# Side-chain edits in a nanobody modelled against a DUF3168 protein

The target was a DUF3168 domain-containing protein from Xaviernesmea, and the sequence used may be one domain of it. The modelled site spanned the start of a helix, several strands and nearby loops.

Target sequence: MSAAGPLQAALVAYLSADAPLTALIGAHGICDRLVPATTPRPYLRILDIDSRDISGDLMPLWEHGLRLLVVGPEGGHRVVETVAARLRLLLDNAALTLNGHHLASLACQSCRIRRDETLKGHVAELTLRAVTEPA

Starting nanobody (VHH) sequence: QVKLEESGGGLVQAGGSLRLSCAASGRTSSIGDMGWFRQTPGKERELVAAINVNSGYTHYADSVKGRFTISRDNAKSTVYLQMNSLKPEDTAVYYCAADSADTYAQYWGPGTQVTVSS

Numbering runs sequentially along each chain and follows no antibody scheme. All structures and effects on binding came from computation, and none was measured. Every edit was made in the nanobody, and each variant was built on and compared with the best design so far.

## The CDR2 and CDR3 contacts

Y57S+A101G was expected to reduce affinity greatly. In CDR2, Y57 had rested against target Q8, A9 and D32 and hydrogen-bonded to D32, while the backbone of CDR3 A101 had bonded to target R67. The variant could not be placed reliably on the target, and the two edits' effects could not be separated.

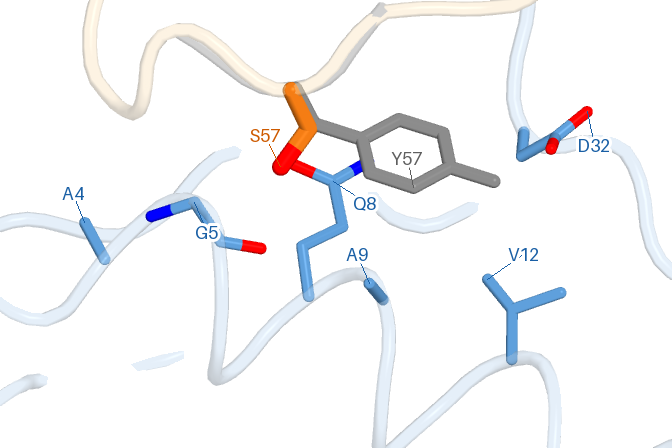
Y57S laid onto the earlier design's pose near target Q8, A9 and D32, with the old side chain gray, the new one orange and target residues blue. Dashes in these pictures mark polar contacts in a single prediction; the discussion ignores those that don't recur across predictions.

Y57G alone was also expected to reduce affinity sharply. Glycine offered neither the ring nor the hydroxyl, and the binding pose became uncertain. In this background, the tyrosine apparently helped hold CDR2 against the target's helix and D32.

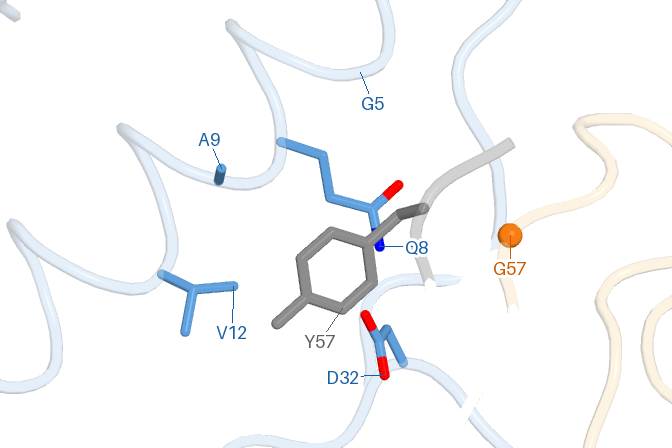
Y57G with target G5, Q8, A9 and D32.

N54W was expected to leave affinity about unchanged. The CDR2 asparagine had only grazed target D48 and I49, and tryptophan lay against D48. The added surface brought no evident gain, and the starting design was retained.

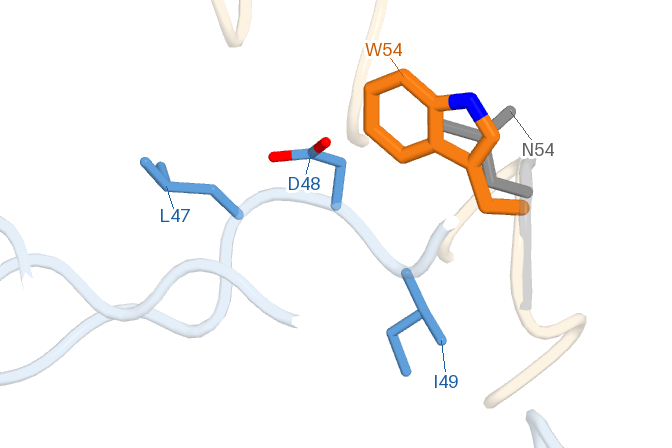
N54W with target L47, D48 and I49.

For Y104R, a large reduction in affinity was expected. This CDR3 tyrosine had nestled among target L47, L69, D116 and L119 and hydrogen-bonded to R114. Arginine yielded no dependable pose, plausibly because a flexible cation suited neither the leucines nor the neighboring target arginine.

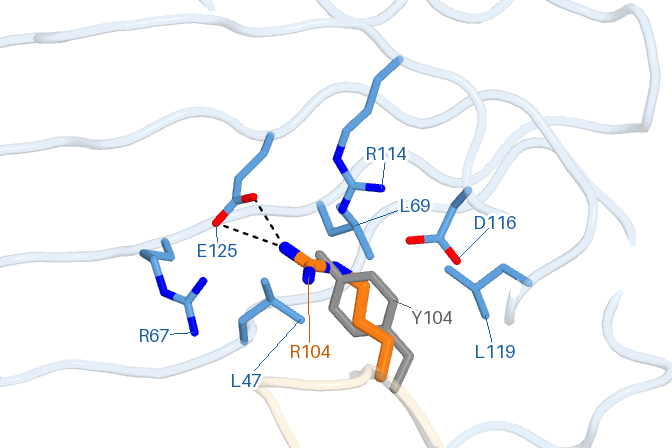
Y104R with target L47, L69, R114, D116 and L119.

S55Y was expected to reduce affinity substantially. The CDR2 serine had sat between target A4 and I49, with a hydrogen bond to Q8 and a backbone-to-backbone bond with G5. The variant's placement was unresolved, suggesting that this close approach left no room for a ring.

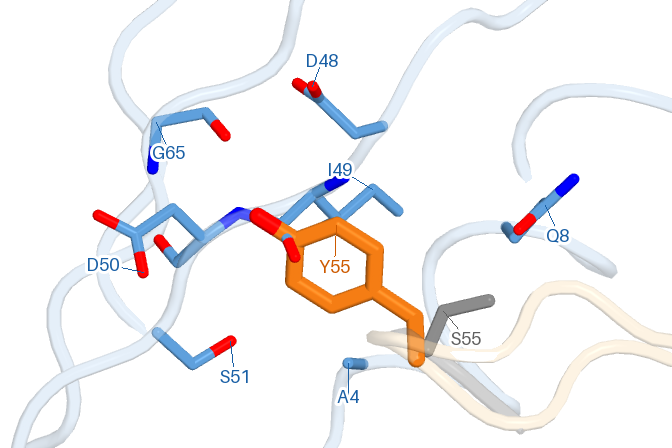
S55Y laid onto the earlier design's pose near target A4, Q8 and I49.

N54S was expected to enhance affinity greatly. Where asparagine had made only glancing contact, serine fitted against target D48 and hydrogen-bonded to the backbone of I49. A short polar side chain seemed well matched to this strand's exposed backbone. The variant became the best design so far, and S54 was carried forward.

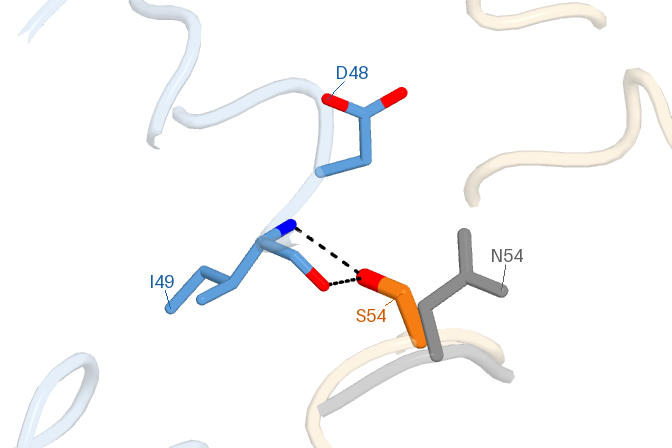
N54S with target D48 and I49.

With Y57T, affinity was expected to fall steeply. Threonine kept a hydroxyl, but was probably too short to reproduce the tyrosine's contacts with target Q8, A9 and D32. No trustworthy pose emerged.

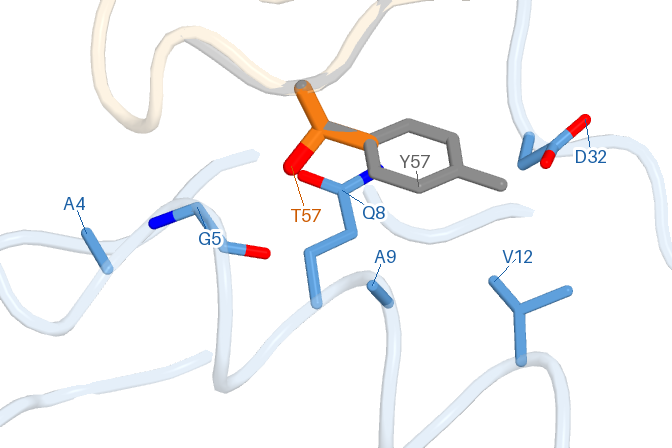
Y57T laid onto the earlier design's pose near target Q8, A9 and D32.

N52R was expected to reduce affinity. The CDR2 asparagine had touched target Q8 and bonded to the backbone of target L47. Arginine bonded to the backbones of target I46 and L47 and formed a salt bridge with D48, but it also approached the like charge of R45. Although framework F37 gained contact with target P36, binder S54 lost its hold on D48 and I49, and S55 left A4. Repulsion and the disturbed neighbors probably outweighed the new bonds.

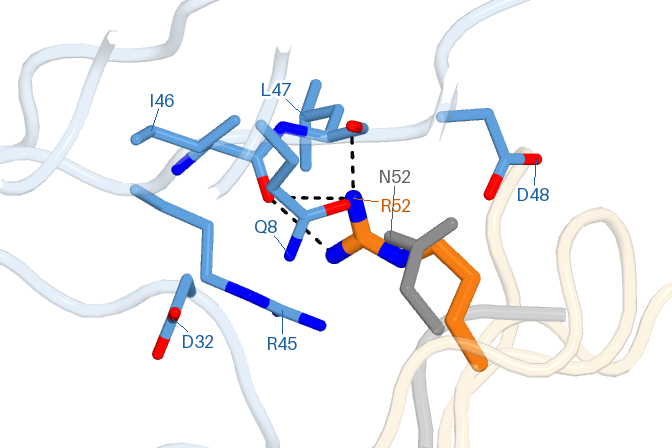
N52R with target Q8, R45, I46, L47 and D48.

S55R was expected to reduce affinity heavily. The serine's snug fit against target A4, G5, Q8 and I49 gave way to an uncertain pose. As with tyrosine, excess size was a likely cause.

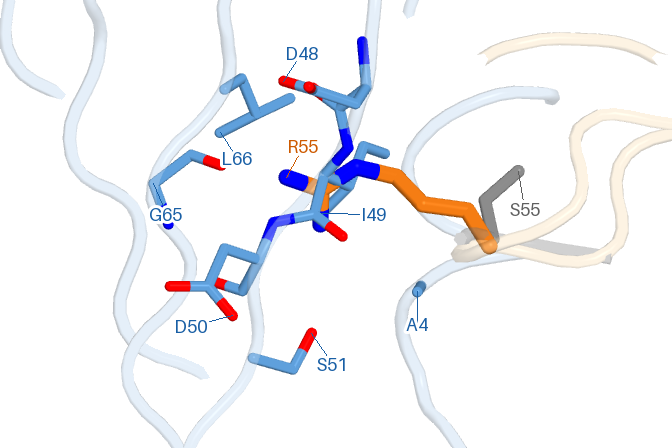
S55R laid onto the earlier design's pose near target A4, D48 and I49.

## Around target L34 and the adjoining helix and strands

A large loss of affinity was expected for G35S+D99L. CDR1 position 35 barely reached target L34 with either residue. In CDR3, leucine kept contact with L34 and lay against target R45, but could not preserve the aspartate's salt bridge to it. Binder S54 and Q106 gained contacts, whereas D33 left target L34 and Y104 lost its bond to R114. The missing charge pair was a plausible cause, though neither edit was tested alone.

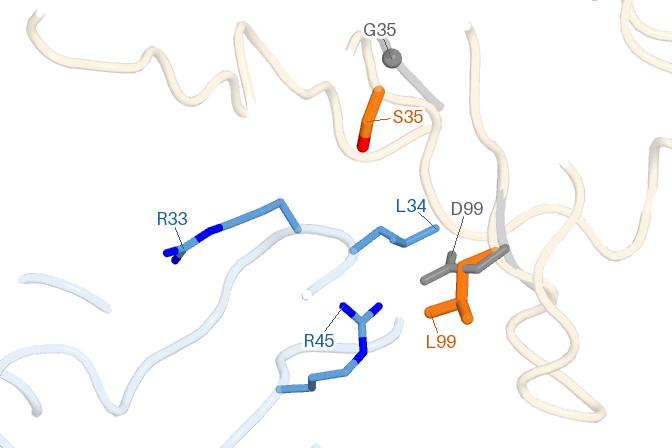
G35S+D99L with target R33, L34 and R45.

S55T was expected to reduce affinity as well. Threonine kept all of the serine's contacts with target A4, G5, Q8 and I49, so these did not explain the result. Even one extra methyl group may have crowded the position.

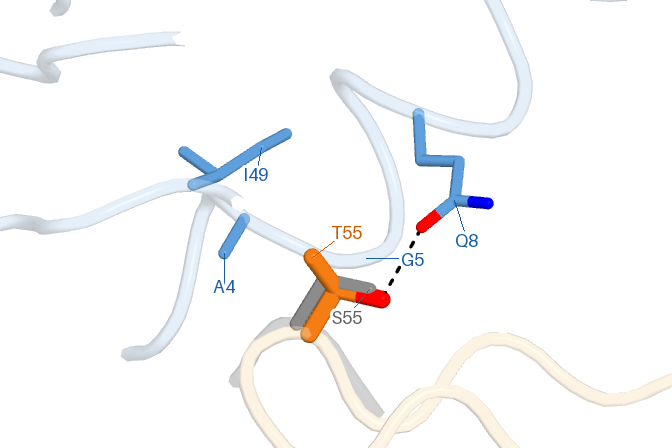
S55T with target A4, G5, Q8 and I49.

G35Y was expected to bring a severe reduction in affinity. Glycine had only brushed target L34, and with tyrosine the complex could not be modelled with confidence. Sparse contact apparently did not mean there was space for a ring.

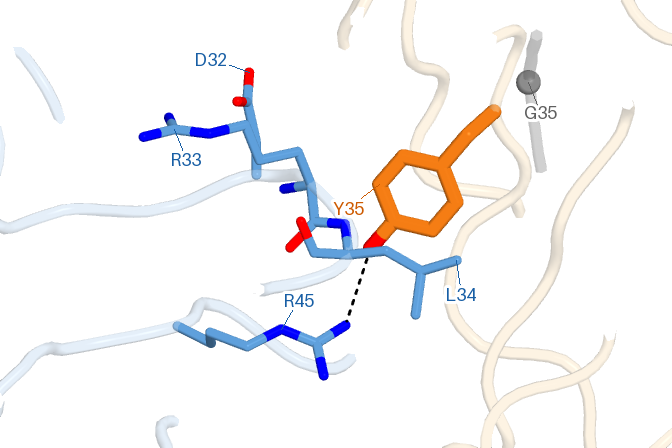
G35Y with target D32, R33, L34 and R45.

For N52H+S55Y, affinity was expected to drop greatly. The edits replaced the asparagine bonded to the backbone of target L47 and the serine beside the target's helix, and no reliable pose was found. S55Y had already had this effect alone in the starting design, so the histidine's contribution remained unknown.

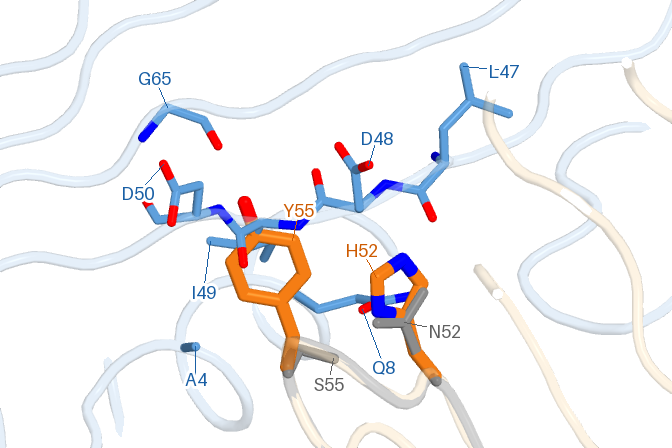
N52H+S55Y laid onto the earlier design's pose near target A4, Q8, L47 and I49.

Y104V was expected to reduce affinity markedly. Valine still touched target L69 and L119, but lost L47, D116 and the hydrogen bond to R114. Binder A50 and A101 picked up contacts, while N52 lost its bond to the target backbone. Taken with Y104R, this suggested that the patch needed both the ring's broad surface and its polar tip.

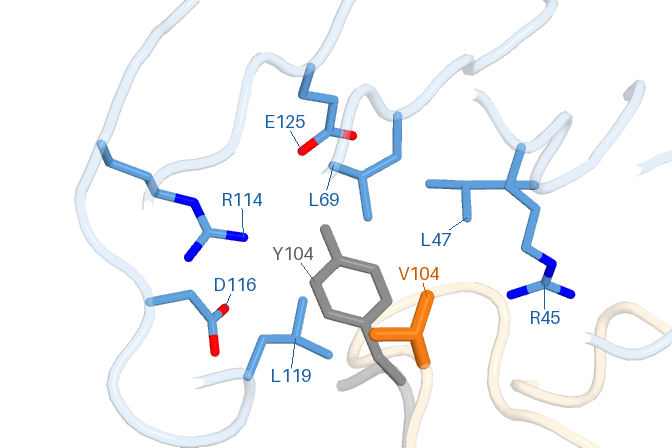
Y104V with target L47, L69, R114, D116 and L119.

S54Y was expected to cause a large reduction in affinity. Tyrosine stayed against target D48 but gave up the bond to the I49 backbone. Binder F37 gained contact with target P36, and Y104 lost its bond to R114. Since tryptophan had also reached D48 without benefit, serine's advantage probably lay in its small size and hydrogen bond.

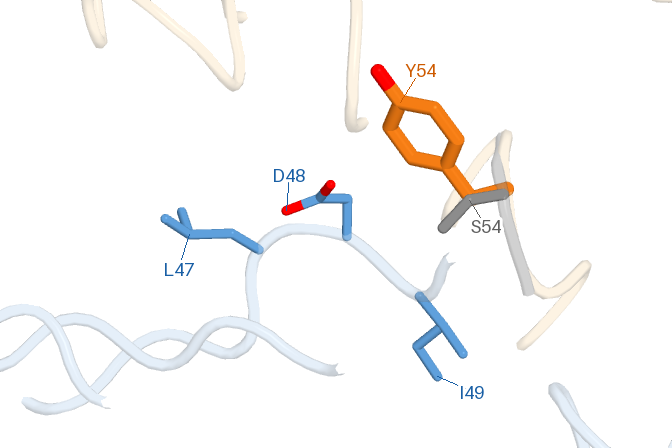
S54Y with target L47, D48 and I49.

## CDR1 and the rim of the interface

G32L was expected to reduce affinity. The CDR1 glycine had scarcely met target L47, whereas leucine pressed against target L47 and D48, and binder S54 gained contact with I49. However, binder D102 lost its salt bridge to target R67, and Y104 its bond to R114. The added bulk may have shifted CDR3 away from these polar partners.

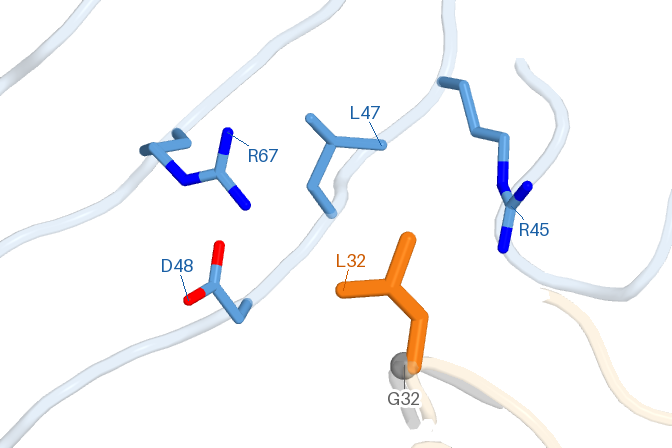
G32L with target R45, L47, D48 and R67.

D33Y was expected to enhance affinity. The CDR1 aspartate had touched target R33 and L34 and formed a salt bridge with R45. Tyrosine spread across target D32, R33, L34 and R45 and hydrogen-bonded to Q8 and the backbone of I46. Binder A50 also gained contact with L34, while N52 and H59 gained bonds to target Q8 and D32, respectively. Broader packing and new hydrogen bonds appeared to more than repay the lost salt bridge. This became the best design so far, carrying Y33 and S54.

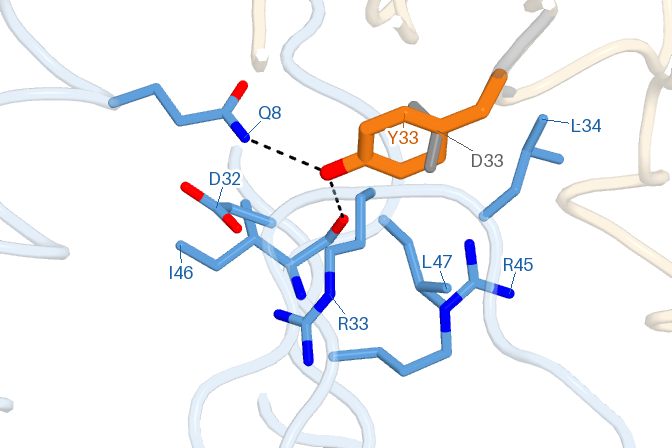
D33Y with target Q8, D32, R33, L34, R45 and I46.

Y57G+Q106M was expected to enhance affinity. Glycine gave up the tyrosine's packing and its bond to target D32, only skimming G5 and Q8. In CDR3, methionine traded the glutamine's bond to the target V35 backbone for nonpolar contact with L34. Binder Y33 lost its bond to target Q8, A50 its contact with L34, and T103 a backbone bond to T118. The contacts did not readily explain the gain, and neither edit could be credited alone. Y57G had been strongly unfavorable in the starting design, so S54, Y33 or M106 may have made the tyrosine dispensable. Both edits were kept.

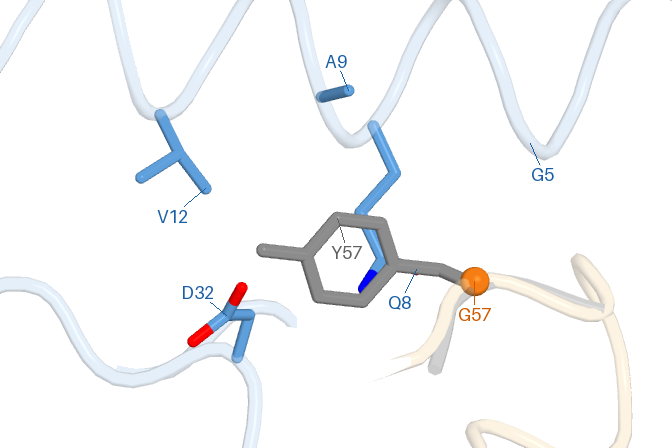
Y57G with target G5, Q8, A9 and D32.

## The interface as a whole

The best design overall was D33Y+N54S+Y57G+Q106M. Its modelled interface was confident, and it was expected to have greatly enhanced affinity relative to the start.

Final nanobody sequence: QVKLEESGGGLVQAGGSLRLSCAASGRTSSIGYMGWFRQTPGKERELVAAINVSSGGTHYADSVKGRFTISRDNAKSTVYLQMNSLKPEDTAVYYCAADSADTYAMYWGPGTQVTVSS

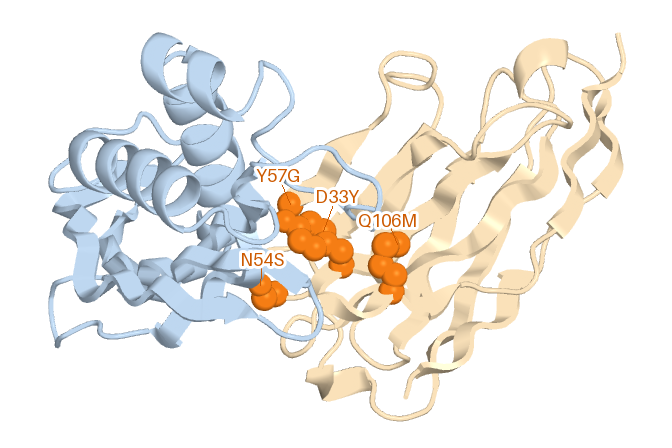
The final complex, with the target pale blue, the binder pale orange and the side chains that differ from the start as orange spheres.

Along the target's I46–I49 strand and neighboring helix, the predictions favored compact polar side chains in CDR2: asparagine at 52 and serine at 54 and 55. They favored tyrosine at binder 104, covering the target's leucine patch and bonding to R114, and at binder 33, spanning the D32–L34 loop and reaching the I46 backbone. Binder F37, L47, A50, H59 and M106 completed the contacts around that loop. Aspartate at 99 paired with target R45, although its importance was not isolated.

The predictions disfavored bulk in place of binder G32, G35, S54 or S55, and a positive charge at 52 or 104. Additional contacts tended not to help when existing hydrogen bonds or salt bridges were lost elsewhere, though the final pair of edits was an exception. Position 57 depended on context: small residues were disfavored in earlier backgrounds, and glycine appeared in a favored design only alongside Y33, S54 and M106.